A phenylalanine on a helix near the C-terminus marks the binding site of this target, an SsgA family sporulation and cell division regulator from Streptomyces. Aliphatic side chains surround it, and aspartates and a glycine-rich stretch lie further along the site.

The target sequence: MTSNDGCLTQVPGDRLVPWSSAQRTEQTMDQHREHAARSADRSPVAGPSETVRHDVWVWLAPAGTLRIAVRARFDYDRADPCAVRVSFCLPHQRQVTWIFARDLLADGLYFPVGAGDIHIAPEGGPAGKNTRIILRPPSGAALIEVRRAPVRDFLRATERLVPRGQEEIDIDAFLKECVQEG

The starting design, a 64-residue minibinder with three helices: MNKYFKYIMFFFYQYGPILGKSRKEIVEKFRKYLKDEVHLSDKVIEEIVEFLYEILDRLEKLKQ

The two are predicted to dock like this:
């Protein structure tokens, strides 16, 4: 499984366990973070129109604890057009990154969705303004609450870069990253 | 087909290589994912599963 400091890493104290960031890895054998989807740096030369980055405040409740307000950085890169990376800035300068399918996050603003370790749903009644994200790493679940509008604004910016449904996927590149990470 | 590969890519993001190491375990979790979370018909699921076997074969070759 993995990491890392970029991907899947265990944070003492706050207990979010990323995929890892990789999962991935690390915890395994991280160096990560990401592959396959860890494409955090697949394109070192990127102009302003190649990426989208928004900072959004969220409430984070590690399993069994009171919630805290943290800054979450949402990142999108046209080189990995189906994924969104969310990095949670935790106390003591630690950072944990999760990768979301863009379509999962977009749909989860309006309908309950999710599989495996990530579940996303709107919170509240017809006038609900929040989104609930549940992350279920092996070390325990974490609950995230975030306002819908800033996430929607981020997603709209990503859609200006790559509209939903027009993502181009490079299968060979994805598979090579999967192997290199392991 | 990009549409089918997208399902495989999202499955790997969410379950990763951490889930079951045997081919059989991976395929069974993938079917359940497509049925229960993506809500695809059994016929479409089996088409995508055939593509997953090809992807797993390619991964094994790349590791060699």
């Amino acid at each position: 499984m993995t990491s890392n400091d970029g991907c899947l890493t265990q944070v003492p104290g706050d207990r979010l366990v990323p995929w890892s960031s990789a999962q991935r890895t690390e915890q395994t054998m991280d160096q990560h973070r990401e592959h396959a989807a860890r494409s955090a740096d697949r394109s070192p030369v990127a102009g302003p129109s190649e990426t989208v980055r928004h900072d959004v405040w969220v409430w984070l409740a590690p399993a069994g604890t009171l919630r805290i307000a943290v800054r979450a950085r949402f990142d999108y890169d046209r080189a990995d057009p189906c994924a969104v990376r969310v990095s949670f800035c935790l106390p003591h300068q630690r950072q944990v990154t999760w990768i979301f399918a863009r379509d999962l996050l977009a749909d989860g603003l309006y309908f309950p969705v999710g599989a495996g370790d990530i579940h996303i749903a709107p919170e509240g009644g017809p006038a609900g303004k929040n989104t609930r994200i549940i992350l279920r790493p092996p070390s325990g679940a974490a609950l995230i609450e975030v306002r819908r509008a800033p996430v929607r604004d981020f997603l709209r910016a990503t859609e200006r870069l790559v509209p939903r449904g027009q993502e181009e996927i490079d299968i060979d590149a994805f598979l090579k990253e999967c192997v290199q990470e392991g | 087909m990009n549409k089918y590969f997208k399902y495989i890519m999202f499955f790997f993001y969410q379950y990763g290589p951490i889930l079951g190491k045997s081919r059989k375990e991976i395929v069974e979790k993938f079917r359940k994912y497509l049925k229960d979370e993506v809500h695809l018909s059994d016929k479409v699921i089996e088409e995508i599963v055939e593509f997953l076997y090809e992807i797993l074969d390619r991964l094994e070759k790349l590791k060699q």

All structures and binding effects described here are predicted by computation, not measured.

The binder's first helix lays Phe5, Met9, Phe12 and Tyr13 against that phenylalanine, the target's Phe174, while its third helix covers the target's Leu175 and Val179. Each round makes one or more swaps in the parent sequence, the best binder so far.

## Round 1: Glu37

What does E37N do in the binder's loop after helix 2? It ranks higher and becomes the parent sequence. Glu37 rested on the target's Ala115, whereas Asn37 only grazes Ala115, Gly116 and Asp117. The binder repositions, its Phe10 gaining the target's Ala83 and Phe100 as its Met9 leaves Cys82. Removing a negative charge near Asp117 may help.

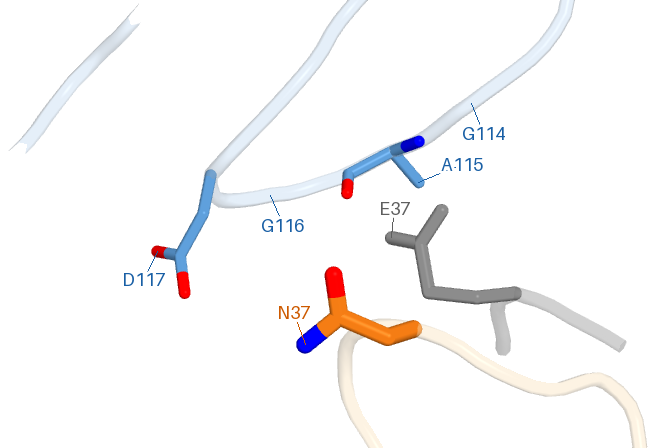
E37N beside target Gly114 to Asp117, with the old side chain gray, the new one orange and the target's residues blue. Dashes in these pictures mark polar contacts in a single prediction; the text goes by what most predictions agree on, which may be fewer bonds.

## Round 2: Val38

How does V38P fare next door? It is predicted to stabilize the complex and is kept. Val38 had no lasting contact, and Pro38 just brushes the target's Pro112. The binder's Lys6 gains packing on target Cys82 and Ile169, and its Tyr15 hydrogen-bonds to the Asp117 backbone. Proline may act indirectly by stiffening the loop.

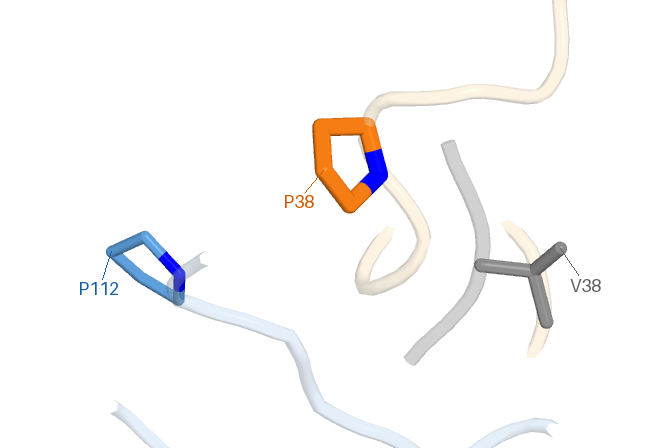
V38P near target Pro112, with the old binder laid onto the new pose.

## Round 3: Lys63

What follows from the charge reversal K63D? The ranking holds level, so the parent sequence stays. The shorter aspartate gives up most of the lysine's packing on target Val179. Elsewhere the binder's Lys6 gains a salt bridge to target Glu167, possibly compensating.

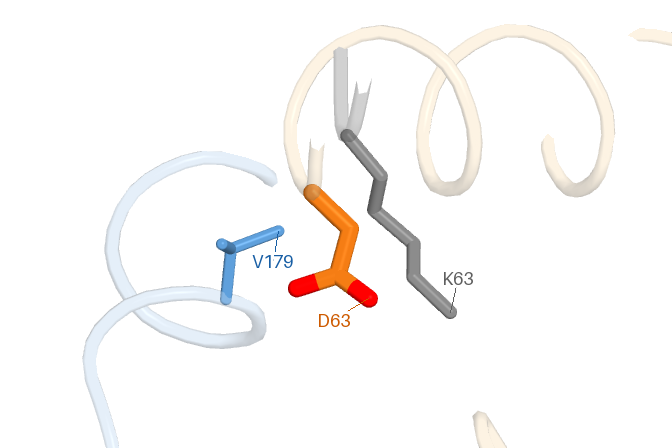
K63D beside target Val179.

## Round 4: Ile18

Does I18V matter in the binder's first loop? The prediction hardly moves, and the swap is dropped. Neither side chain keeps contact with the target, so losing a methyl group leaves the interface alone.

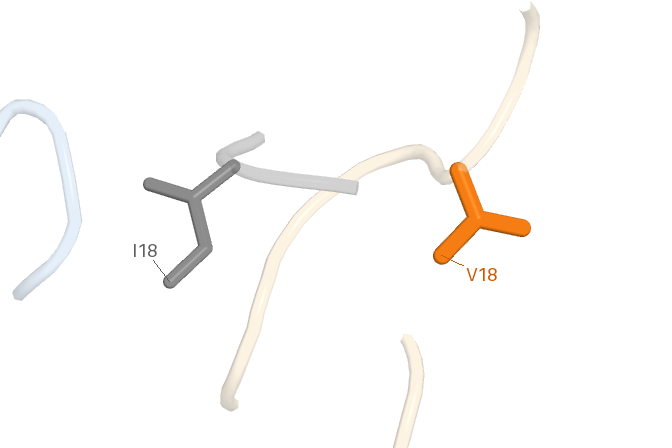
I18V, with the old binder laid onto the new pose and no target residue close enough to draw.

## Round 5: Asn2, Met9 and Phe10

How does helix 1 respond to N2I/M9L/F10V? The variant ranks lower and is discarded. Ile2 adds packing on target Ile169 and Ile171, but Leu9 loses Ile169. Where Phe10 spanned the target's Cys82, Ala83, Phe100 and Ala101, Val10 reaches only Ala101. The pose moves, and the binder's Tyr13 loses its hydrogen bond to target Asp80. Valine plausibly underfills this patch, though no swap is tested alone.

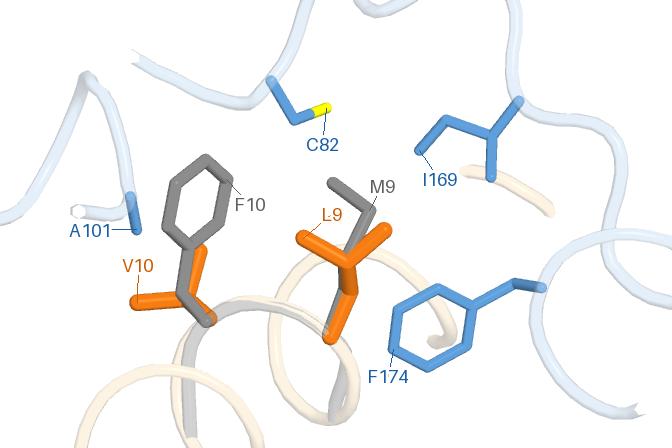
F10V and M9L with target Cys82, Ala101, Ile169 and Phe174, the old binder laid onto the new pose.

## Round 6: His39

What does H39I change? It ranks about the same and is not kept. His39 skimmed target Val113, while Ile39 settles against Asp107 and Phe111. Lost contacts, including the hydrogen bond from the binder's Tyr15 to the target's Asp117 backbone, may offset the new packing.

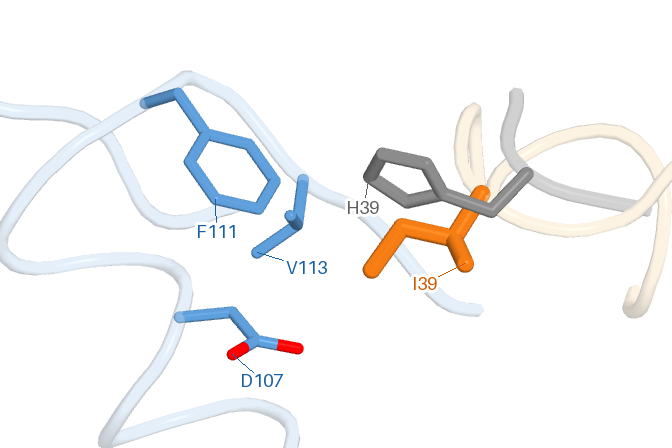
H39I among target Asp107, Phe111 and Val113.

## Round 7: Gln14 and Leu62

Where does Q14M/L62I rank? Far lower, leaving the parent sequence in place. Met14 keeps the glutamine's packing on target Ile118 but cannot make its hydrogen bonds to the Ala115 and Asp117 backbone, and the binder's Tyr15 also lets go of Asp117. Ile62 retains target Leu175 and Val179 and adds Lys176, although β-branched residues suit helices less well than leucine. Either swap could be responsible.

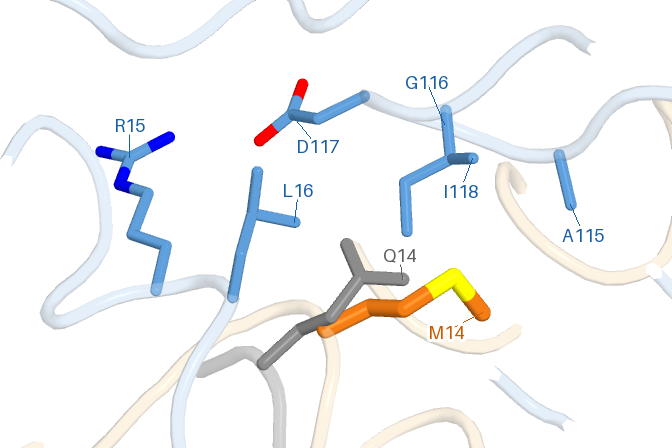
Q14M with target Ala115, Gly116, Asp117 and Ile118.

## Round 8: Lys6, Phe12 and Ile55

What is the effect of K6P/F12L/I55L? It is predicted to destabilize the complex and is set aside. Pro6 still touches target Cys82 but loses the lysine's salt bridge to Asp103 and its packing on Ile169. Proline may also distort the helix. Leu12 stays on target Phe174, while Leu55 loosens the contact with Leu175, so the cost may be shared.

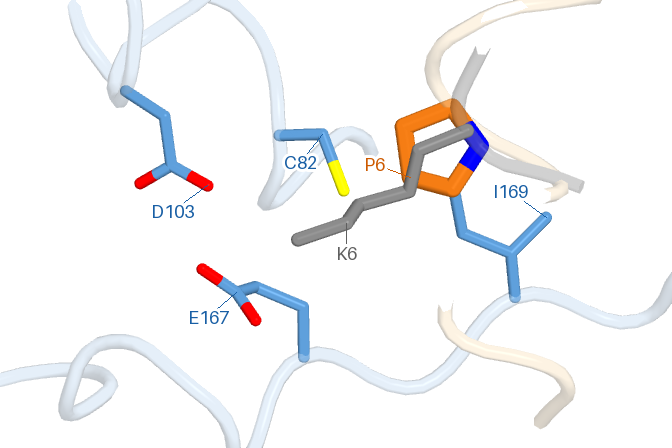
K6P with target Cys82, Asp103, Glu167 and Ile169.

## Round 9: Asp36

What happens with D36Y at the end of helix 2? The ranking is essentially unchanged, as is the parent sequence. Asp36 lightly touched target Gly114 and Gly116. The tyrosine lies against Gly116 and the pose shifts, but the added bulk brings no predicted benefit.

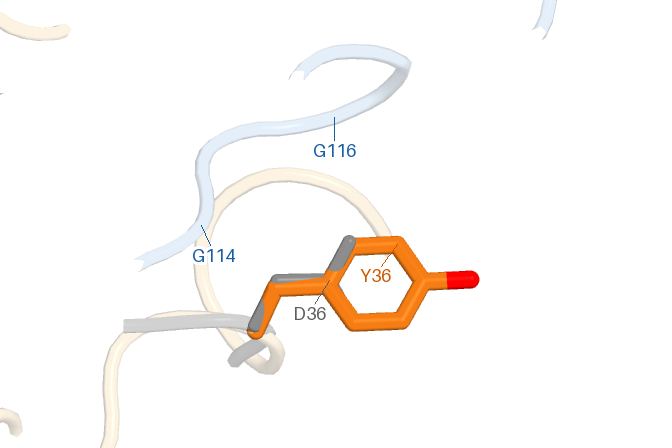
D36Y beside target Gly114 and Gly116.

## Round 10: Tyr13, Asp36 and Phe51

How does Y13R/D36S/F51Y compare? It ranks higher, and all three swaps carry forward. Arg13 replaces the tyrosine's hydrogen bond to target Asp80 with a salt bridge and still packs on Phe174, though it leaves Ile99 and approaches the like-charged Arg85. The small Ser36 hydrogen-bonds to the target backbone at Ala115 and Gly116. Tyr51, like Phe51, hardly meets target Ile171. The new polar pairings are likely contributors, but their shares are unknown.

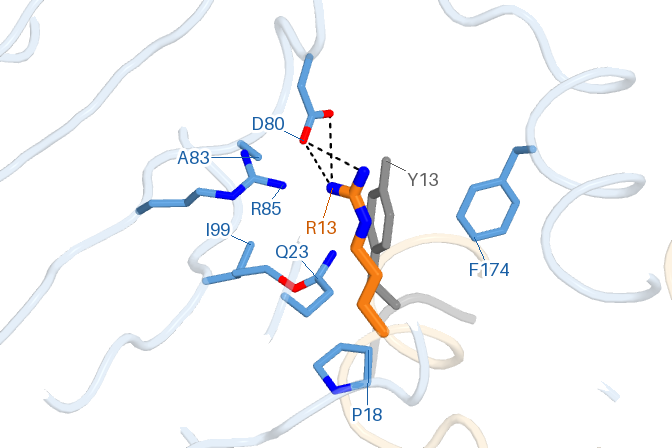
Y13R with target Asp80, Arg85, Ile99 and Phe174.

## Round 11: Tyr33

What does Y33S do to the prediction? It strongly destabilizes the modelled complex and is rejected. Tyr33 covered target Ala115 and Gly116 and made a backbone-to-backbone hydrogen bond with Gly116, whereas Ser33 only grazes Gly114. The binder's Gln14 also loses its hold on target Gly116 and Asp117. A broad ring seems to support this whole region.

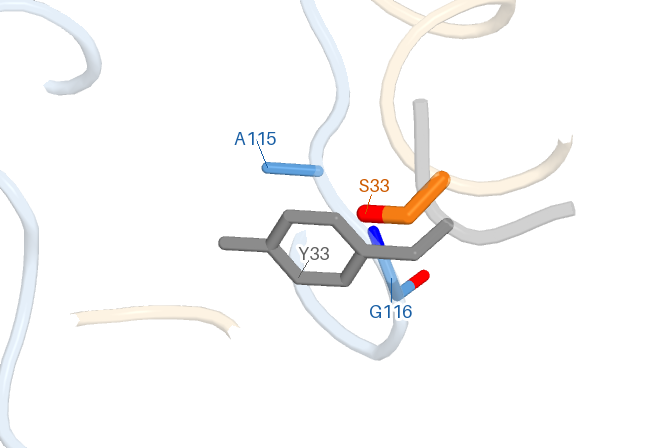
Y33S beside target Ala115 and Gly116.

## Round 12: Lys61

Does K61E make a difference in helix 3? The variant ranks alongside the parent sequence, which stays. Neither residue holds a contact with the target, which probably explains why the charge matters so little.

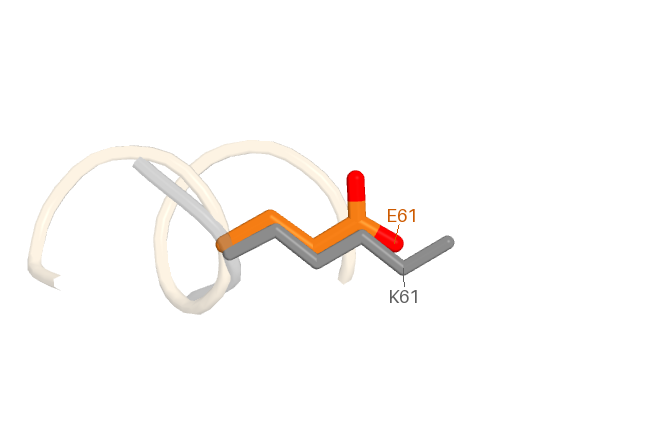
K61E, with no target residue close enough to draw.

## Round 13: Gln14 and Val44

What comes of Q14K/V44L? The pair is predicted to stabilize the complex and joins the parent sequence. Lys14 trades the glutamine's hydrogen bonds to the target backbone for a salt bridge with Asp117. The binder's Asn37 now packs on target Val113 and Gly114, and its Ser36 exchanges a bond to Ala115 for one to His119. Position 44 stays off the interface, though leucine could steady helix 3.

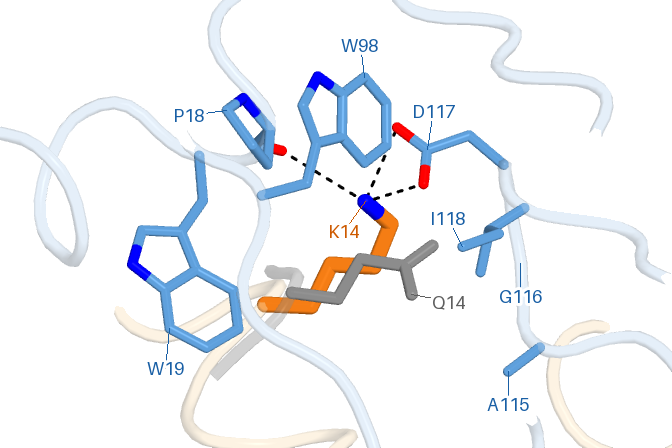
Q14K with target Ala115, Gly116, Asp117 and Ile118.

## Round 14: Asn37 and Leu59

How does N37Q/L59M turn out? It ranks much lower and is not kept. The longer Gln37 loses the asparagine's contacts with target Val113 and Gly114, while Met59 keeps Leu175 and adds Val179. The binder shifts, parting its Tyr33 from target Ala115 and its Lys6 from Glu167. A poorer loop fit is plausible, but the methionine cannot be excluded.

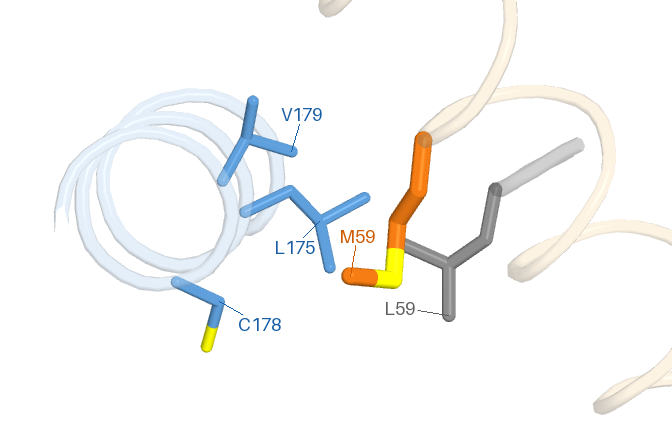
L59M with target Leu175, Cys178 and Val179.

## Round 15: Asn2, Leu19 and Pro38

What about N2R/L19M/P38N? This set ranks lower, so the parent sequence stands. Arg2 remains peripheral, Met19 loses the leucine's contact with target Gly182, and Asn38 abandons the proline's packing on Pro112 and Val113. The pose changes too. This fits a loop that favors proline, although the swaps are not separated.

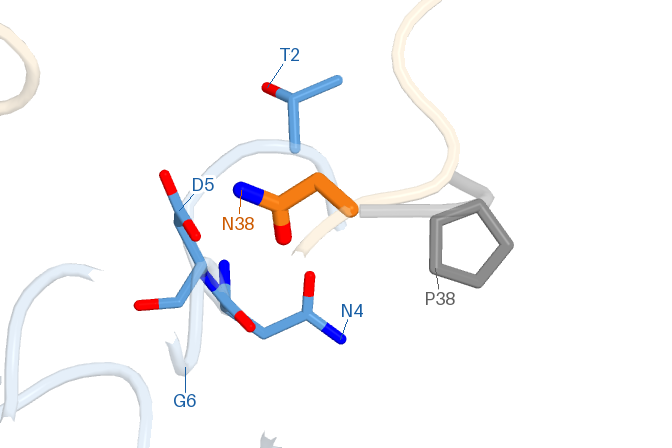
P38N with target Thr2, Asn4, Asp5 and Gly6, the old binder laid onto the new pose.

## Round 16: Lys14 and Pro17

Where does K14M/P17E land? About level with the parent sequence, which is retained. Met14 gives up the salt bridge but packs along target Gly116, Asp117 and Ile118, and the binder's Tyr15 gains a hydrogen bond to Asp117. Position 17 has no lasting contact either way. The salt bridge thus appears replaceable, which also cautions against blaming methionine alone in round 7.

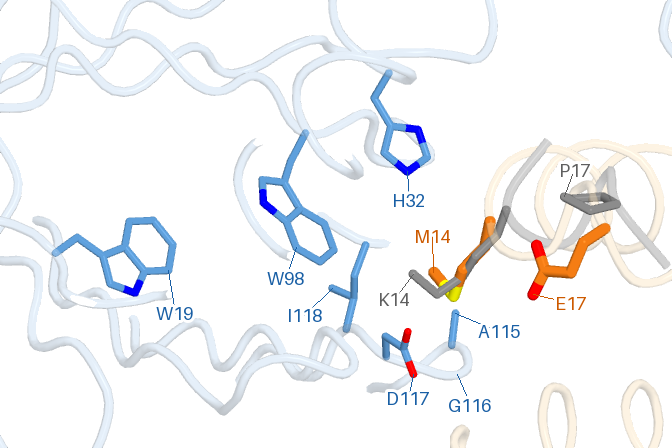
K14M and P17E with target Gly116, Asp117 and Ile118.

## Round 17: Lys6 and Arg13

What results from K6Y/R13M? It ranks far lower and is discarded. Lys6 formed salt bridges with target Asp103 and Glu167, and Arg13 with Asp80, which neither replacement can do. The variant has no reliably predicted pose, so its contacts cannot be read, and losing these charge pairs is only a likely cause.

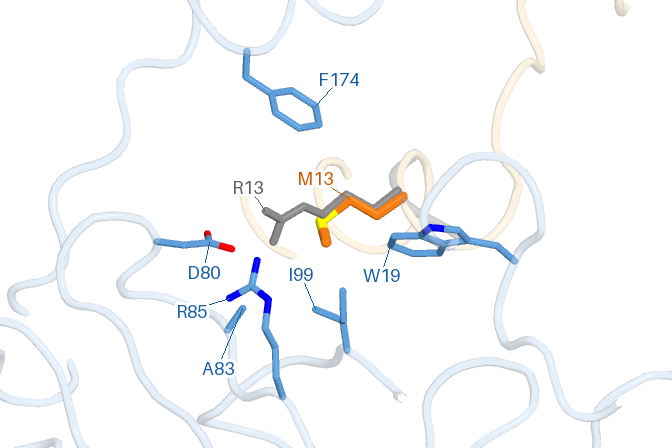
R13M with target Asp80, Arg85, Ile99 and Phe174, the variant laid onto the earlier design's pose.

## The final design

The best design comes from round 13 and carries Y13R/Q14K/D36S/E37N/V38P/V44L/F51Y. It ranks far higher than the start, with a confidently predicted interface.

Its sequence: MNKYFKYIMFFFRKYGPILGKSRKEIVEKFRKYLKSNPHLSDKLIEEIVEYLYEILDRLEKLKQ

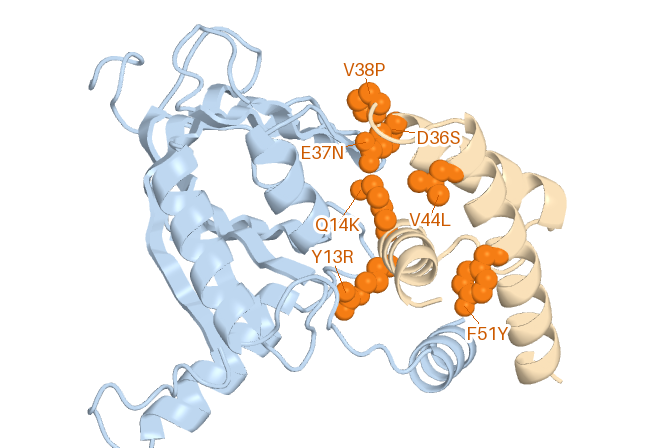
The final complex, with the target pale blue, the binder pale orange and side chains that differ from the start as orange spheres.

The predictions favor a hydrophobic core with charged partners at its edge. The binder's Phe5, Met9 and Phe12 surround target Phe174, its large Phe10 fills the patch by Cys82 and Ala101, and its Ile55, Leu59 and Leu62 cover Leu175. Positive side chains at binder positions 6, 13 and 58 meet the target's Asp103 and Glu167, Asp80 and Asp172, respectively. Position 14 accepts lysine or, in the final background, methionine against target Asp117.

Along the target's Pro112 to Gly116, the predictions favor an aromatic ring at binder position 33, followed by compact Ser36, Asn37 and Pro38. Shrinking Tyr33 is the clearest thing to avoid. Evidence from combined swaps also argues against shrinking Phe10, lengthening Asn37, replacing Pro38, putting proline at position 6, or removing the charges at 6 and 13 together.